# Editing a minibinder against citrate lyase acyl carrier protein

The target is citrate lyase acyl carrier protein from Bacillota.

Target sequence: MKLIRNGTCGSLQSNDCLVKVSKNSSNENKIIIESIVKEEFGEEIQEVIVNKLNELDIESCIVEIEDKGALNFTISARVETAIRRAI

Starting binder: RPRRRRSRTEREAAQLFKAFTKLYDEMPDILTEDQWDEALNMFLDLAQSGEITDEDAVIEMLERIIQ

Folding the sequences together gives this model.
């Protein structure tokens, strides 16, 4: 699947995250994480995002996430919705 | 250290989210994008609190938003 526009989902409220996705000029995914728990959970957040991109068969996008303590299923759902809006 | 986890609850929420996305895929015009945001926010709130437990509950939630 390829992105044809930008997509956004989420909010900066407590226990939520704001996800923005866009086209990447490179033939790879780029994941940019800002999170209040980045030092402890940054690798887990990245794994959740990578797993969702693989599930959706996305091979080239930029995912930007601002996380305010979202649970993994919330991150996964926000990423999927943002992608669905961009394809 | 994992984040706050109820690993069974997370698996149940993932399964229930698939029901949500299936309806979105089959009937994308049934809701506006604002209504889909409302439905998604309600789903995430209920799943996080542990109040959503099966696909019938997801369907009932979506039906209330539609009408």
């Amino acid at each position: 699947m390829k992105l044809i526009r930008n997509g956004t989902c989420g909010s900066l409220q407590s226990n939520d995250c704001l996800v923005k996705v866009s086209k990447n000029s490179s033939n790879e995914n780029k994941i940019i994480i800002e999170s209040i728990v980045k030092e402890e959970f940054g690798e887990e957040i990245q794994e959740v995002i990578v797993n969702k991109l693989n599930e959706l068969d996305i091979e080239s996008c930029i995912v930007e996430i601002e996380d305010k303590g979202a649970l993994n299923f919330t991150i996964s759902a926000r990423v999927e919705t943002a992608i669905r809006r961009a394809i | 250290r994992p984040r706050r986890r109820r690993s069974r609850t997370e698996r149940e929420a993932a399964q229930l989210f698939k029901a949500f996305t299936k309806l979105y895929d089959e009937m994308p015009d049934i809701l506006t994008e604002d209504q889909w945001d409302e439905a998604l926010n309600m789903f995430l709130d209920l799943a996080q609190s542990g109040e959503i437990t099966d696909e019938d509950a997801v369907i009932e939630m979506l039906e209330r938003i539609i009408q």

Every structure, gain, loss and tie described here is computed rather than measured.

## p.Asp37Trp

What does p.Asp37Trp do in the binder's second helix? It is predicted to be very harmful, so the starting design remains the current lead. Asp37 forms a salt bridge with target Arg85. Tryptophan removes the charge and adds a bulky ring, and the variant cannot be placed reliably on the target.

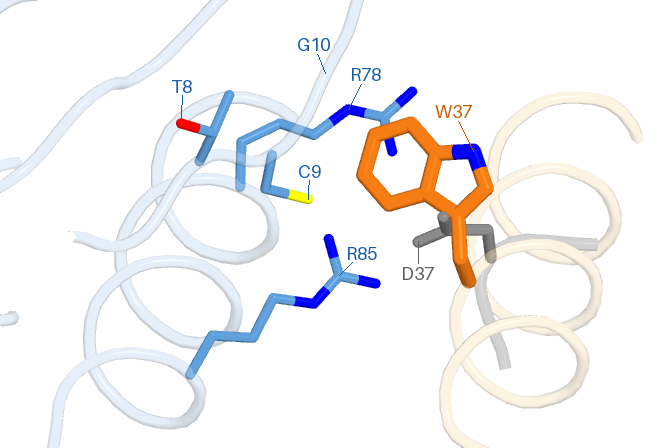
Binder edit p.Asp37Trp, with the old side chain gray, the new one orange, and target residues including Arg78 and Arg85 blue. Here and below, any dashes link polar atoms that lie close in one sampled model; the discussion ignores those that don't recur across predictions.

## p.Pro2Asn and p.Glu10Leu

How does the first helix take p.Pro2Asn with p.Glu10Leu? Predicted affinity is lower, and both are dropped. In the current lead, Pro2 grazes target Phe41 and Glu44, while Glu10 rests against target Phe73. The variant's binding position is uncertain, and neither edit can be singled out.

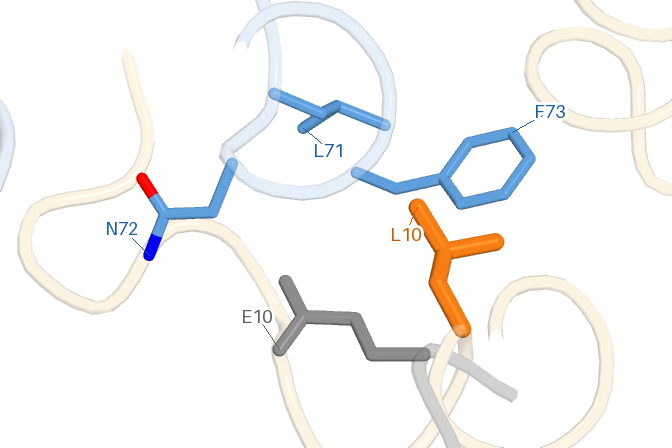
p.Glu10Leu beside target Leu71, Asn72 and Phe73.

## p.Asp37Pro and p.Leu44Arg

What about p.Asp37Pro with p.Leu44Arg? The pair underperforms badly in silico and is discarded. Leu44, in the second helix, nestles against target Phe73, Thr74 and Arg78. No dependable complex emerges, but proline may distort the helix, and arginine would bring positive charge near target Arg78.

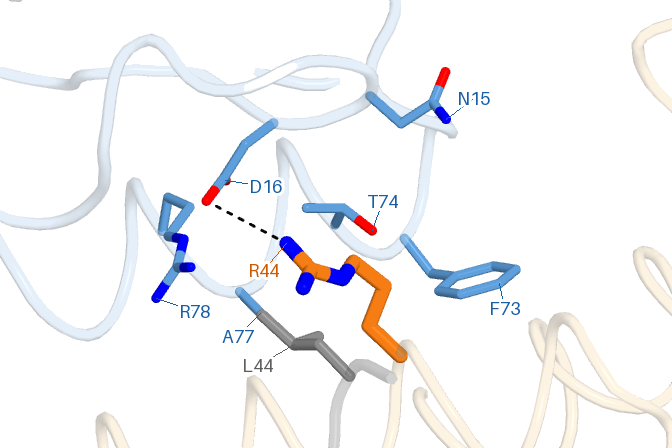
p.Leu44Arg among target residues including Phe73, Thr74, Ala77 and Arg78.

## p.Glu10Arg and p.Leu44Phe

How do p.Glu10Arg and p.Leu44Phe fare together? This variant is expected to be a much weaker binder, so the current lead stands. Both original residues touch target Phe73, whereas the variant docks unconvincingly. The charge reversal, the larger ring or both could be responsible.

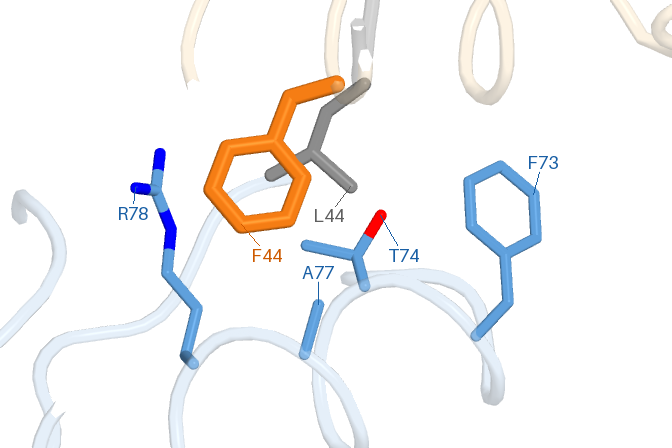
p.Leu44Phe laid onto the earlier design's pose, with target Phe73, Thr74, Ala77 and Arg78.

## p.Arg4Gly

Does p.Arg4Gly matter near the binder's N-terminus? It is predicted to be harmless but brings no gain, and is not kept. Arg4 only brushes target Leu71 and glycine makes no lasting contact, so there is probably little to lose.

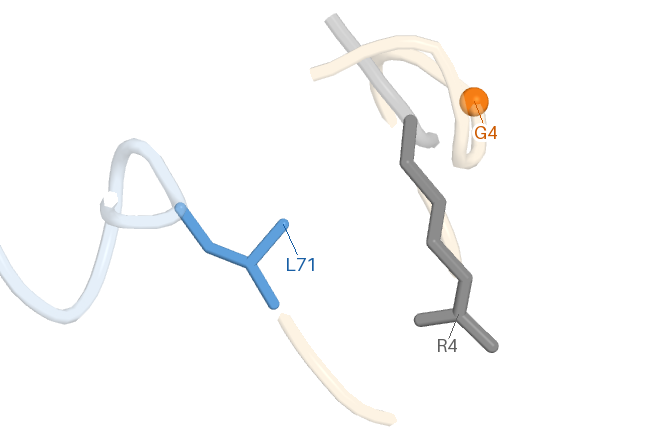
p.Arg4Gly near target Leu71.

## p.Arg3Leu

What happens next door with p.Arg3Leu? Predicted affinity is about the same, and Arg3 stays. The arginine lies against target Phe41, while leucine merely skims target Glu44, suggesting that the Phe41 contact is dispensable.

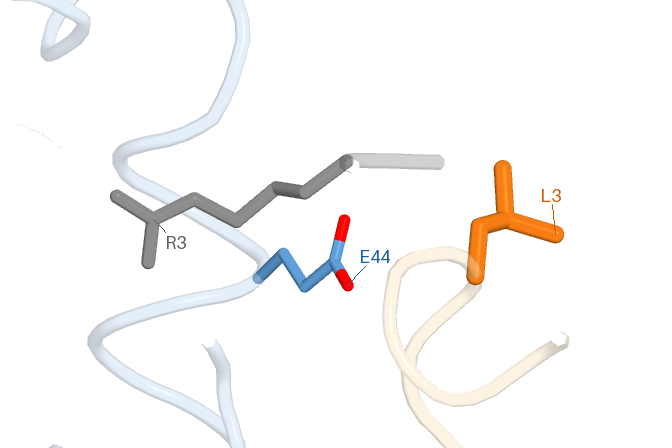
p.Arg3Leu near target Glu44, with the old binder laid onto the new pose.

## p.Arg3Tyr and p.Thr21Ser

What comes of p.Arg3Tyr plus p.Thr21Ser, both in the first helix? They roughly match the current lead in silico and are left behind. Tyrosine preserves the packing against target Phe41. Serine, a small hydroxyl residue like threonine, keeps the faint contact with target Glu80 and Arg84.

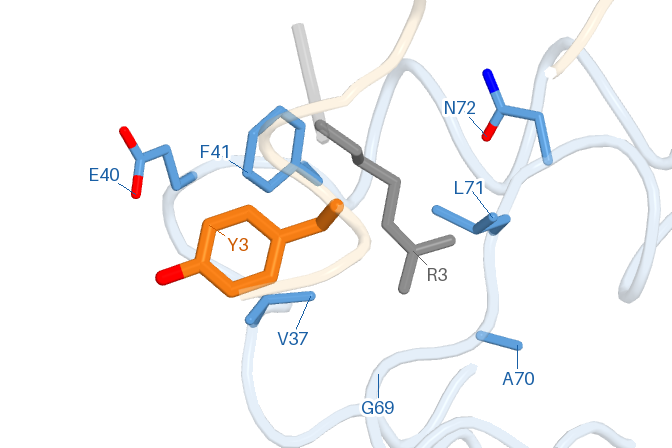
p.Arg3Tyr with target residues including Glu40, Phe41 and Leu71.

## p.Asp37Ser

How does the binder respond to p.Asp37Ser? The edit is predicted to be helpful and enters the current lead. A hydrogen bond to target Arg85 replaces the salt bridge. Set beside the tryptophan result, this suggests that the site suits a small polar group and needs no charge, perhaps because a hydroxyl sheds water more cheaply than a carboxylate.

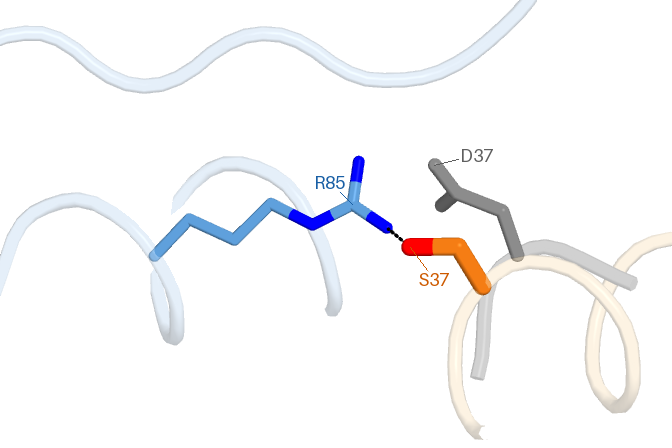
p.Asp37Ser beside target Arg85.

## p.Ala13Gly

What does removing a methyl group with p.Ala13Gly do? Predicted affinity is much higher, making this the current lead. Ala13, in the first helix, presses against target Phe73, which glycine hardly reaches. Binder Leu44 gains packing against target Ala77. Meanwhile, binder Arg4 loses a hydrogen bond to the target's Ala70 backbone, and binder Glu10 and Gln48 lose their packing against target Phe73 and Leu71, respectively.

Glycine usually costs helix stability, but the extra room may let the binder settle differently. The contacts alone do not explain so large a gain.

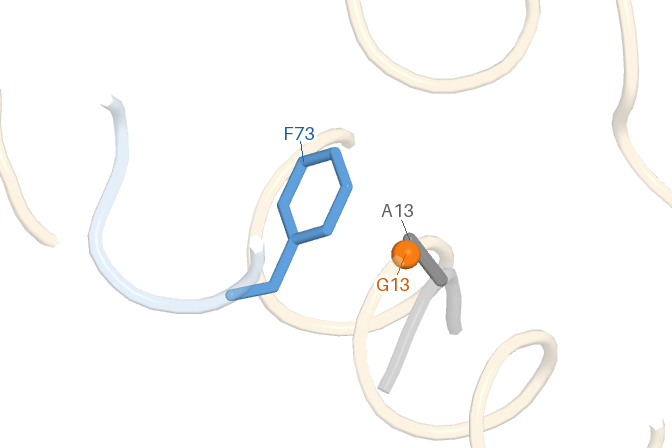
p.Ala13Gly beside target Phe73.

## p.Ala14Ser and p.Ser37Phe

Where do p.Ala14Ser and p.Ser37Phe take the design? Together they are predicted to be very harmful, and neither is retained. Ala14 lightly touches target Phe73 and Ser37 bonds to target Arg85, but the variant has no trustworthy placement. Phenylalanine cannot make that hydrogen bond and echoes the bulky tryptophan, though p.Ala14Ser may contribute too.

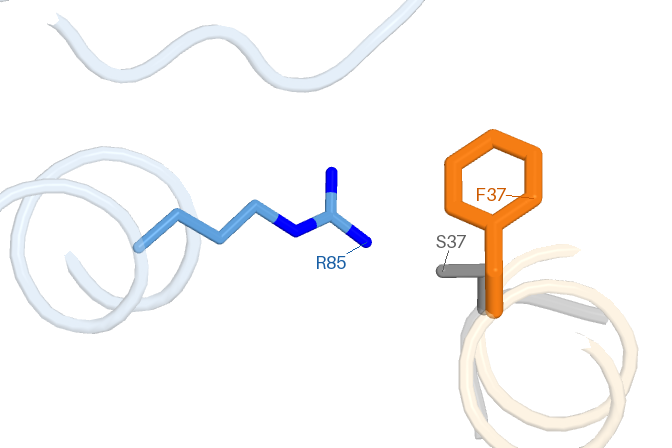
p.Ser37Phe laid onto the earlier design's pose, with target Arg85.

## p.Glu33Asp

Does shortening a second-helix acid with p.Glu33Asp change anything? Predicted affinity holds roughly level, and Glu33 stays. The charge is conserved, and neither side chain consistently reaches the target.

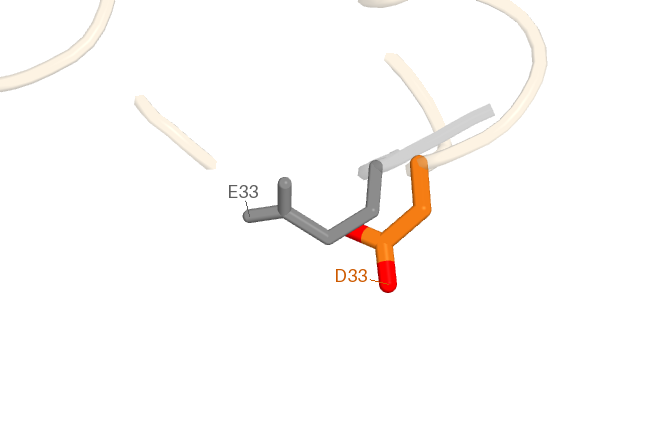
p.Glu33Asp, with no target residue close enough to draw.

## p.Arg4Pro

What is the effect of p.Arg4Pro? It is predicted to be harmless, though it is not adopted. Neither residue holds a target contact, and proline is often tolerated near a helix's start. Binder Leu44 loses its packing against target Ala77, so that contact alone probably does not explain the p.Ala13Gly gain.

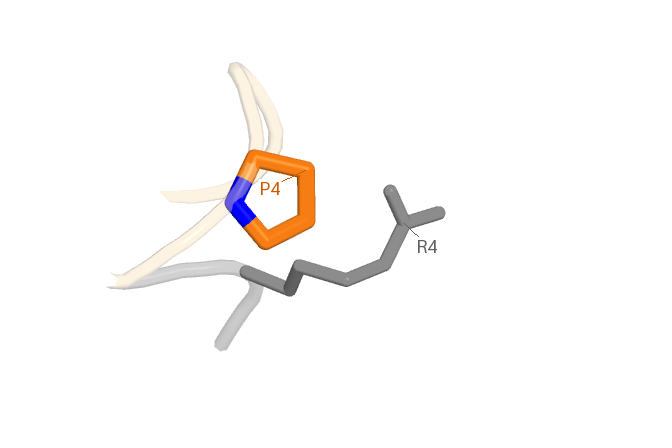
p.Arg4Pro, with no target residue within drawing range.

## p.Phe17Met

How does p.Phe17Met play out in the first helix? The variant is expected to be a weaker binder and is set aside. Phe17 spans target Ala77 and Glu80, while methionine keeps only Ala77. A broad, rigid ring seems to cover this stretch of target helix better than a flexible chain.

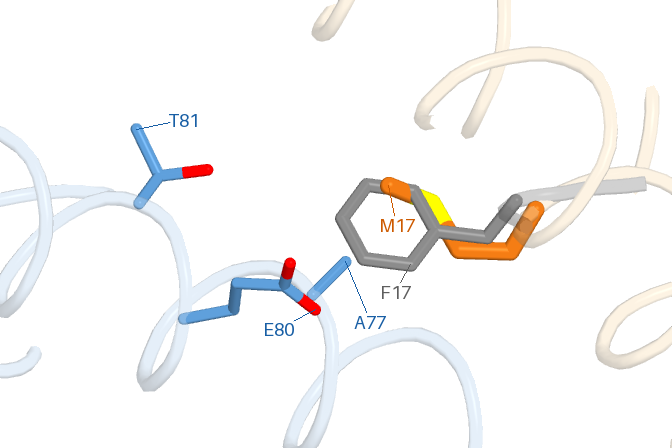
p.Phe17Met facing target Ala77, Glu80 and Thr81.

## p.Leu40Met

And p.Leu40Met in the second helix? Predicted affinity is far lower, so Leu40 remains. Leucine sits snugly against target Thr81, whereas methionine only grazes target Ala77, Arg78 and Thr81. Binder Gln48 gains packing against target Phe73 and a hydrogen bond to target Thr74, without making up the loss. Leucine's branched shape appears to matter beyond its hydrophobicity.

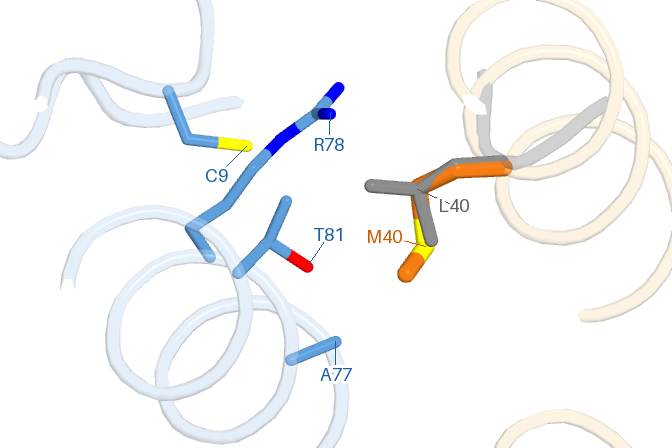
p.Leu40Met with target Cys9, Ala77, Arg78 and Thr81.

## p.Arg5Gly and p.Gln48Ala

What follows from trimming a side chain on each of these helices with p.Arg5Gly and p.Gln48Ala? The pair outperforms the current lead in silico and is carried forward. Arg5 lies against target Phe41 and Glu44, forming a salt bridge to the latter and a hydrogen bond to target Asn72. Glycine keeps none of this. Gln48 brushes target Asn15, Leu71, Phe73 and Thr74, and alanine brushes only Leu71 and Phe73. These losses do not explain the improvement, and neither edit can take sole credit.

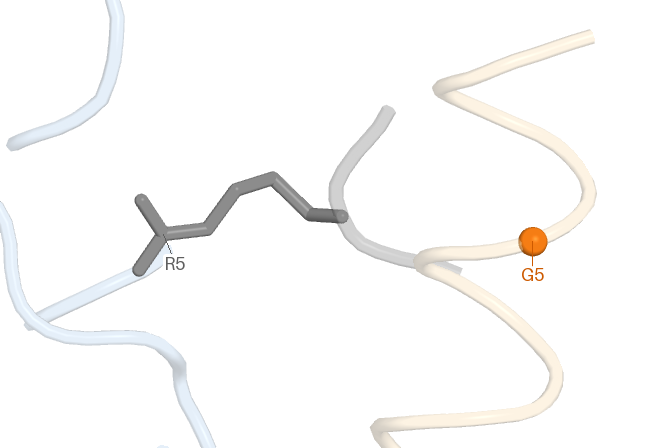
p.Arg5Gly with the old binder laid onto the new pose and no target residue near enough to draw.

## p.Thr9Leu and p.Asp34Glu

Do p.Thr9Leu and p.Asp34Glu shift the balance? Predicted affinity is essentially unchanged, and neither is kept. Thr9, in the first helix, skims target Leu71 and Phe73, while leucine settles against Leu71 in a target loop. Binder position 34 makes no stable contact with either acid. The added hydrophobic contact brings no evident benefit in this pairing.

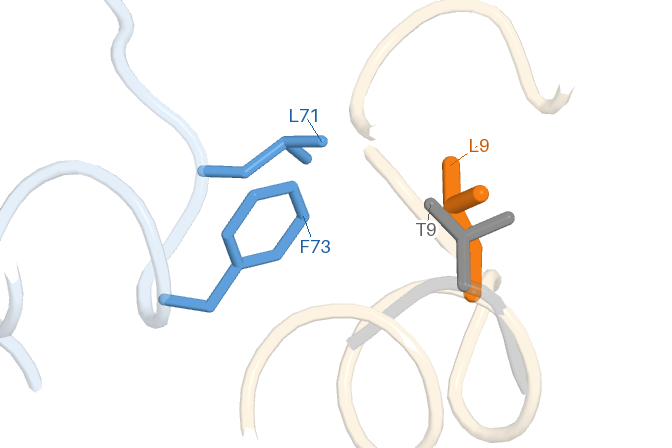
p.Thr9Leu near target Leu71 and Phe73.

## The design with p.Arg5Gly, p.Ala13Gly, p.Asp37Ser and p.Gln48Ala

The best design carries these four edits. Its interface is modelled with confidence, and it is expected to be a much stronger binder than the starting design.

Final binder: RPRRGRSRTEREGAQLFKAFTKLYDEMPDILTEDQWSEALNMFLDLAASGEITDEDAVIEMLERIIQ

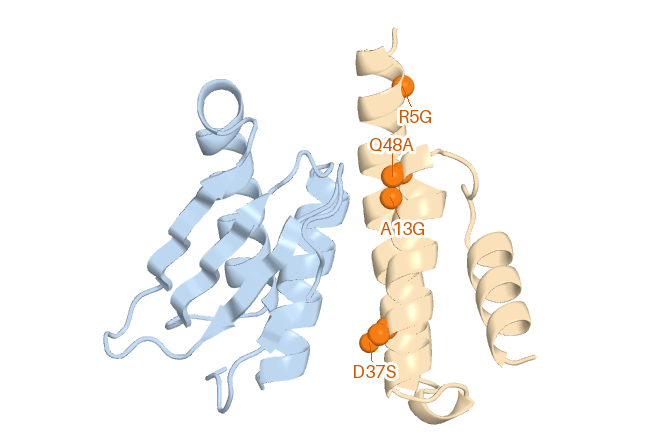
The whole final complex, with the target pale blue, the binder pale orange and side chains that differ from the start as orange spheres.

## What this target wants from a binder

The predictions favor closely fitted hydrophobic side chains along the target helix running from Asn72 to Arg85. Binder Phe17 covers target Ala77 and Glu80, binder Leu40 meets target Thr81, and binder Leu44 lies across target Phe73, Thr74, Ala77 and Arg78. An aromatic ring is preferred to methionine at 17, and leucine to methionine at 40. The case for Leu44 is less direct, since it changes only in paired edits. Near target Phe73, glycine is favored over alanine at binder position 13, while binder Ala47 supplies compact packing.

Polar contacts surround this core. Binder position 37 does best with a small hydrogen-bonding partner for target Arg85. Binder Asp25 forms a salt bridge with target Arg84, and binder Asn41 hydrogen-bonds to target Arg78, though neither is tested. Binder Glu10 rests against target Leu71 and Asn72 and hydrogen-bonds to the target backbone at Asn72 and Phe73.

The predictions argue against bulky rings at binder position 37 and against treating hydrophobic core residues as interchangeable. They show little reward for contacts from the binder's N-terminal arginines, and favor preserving the fit along the target helix.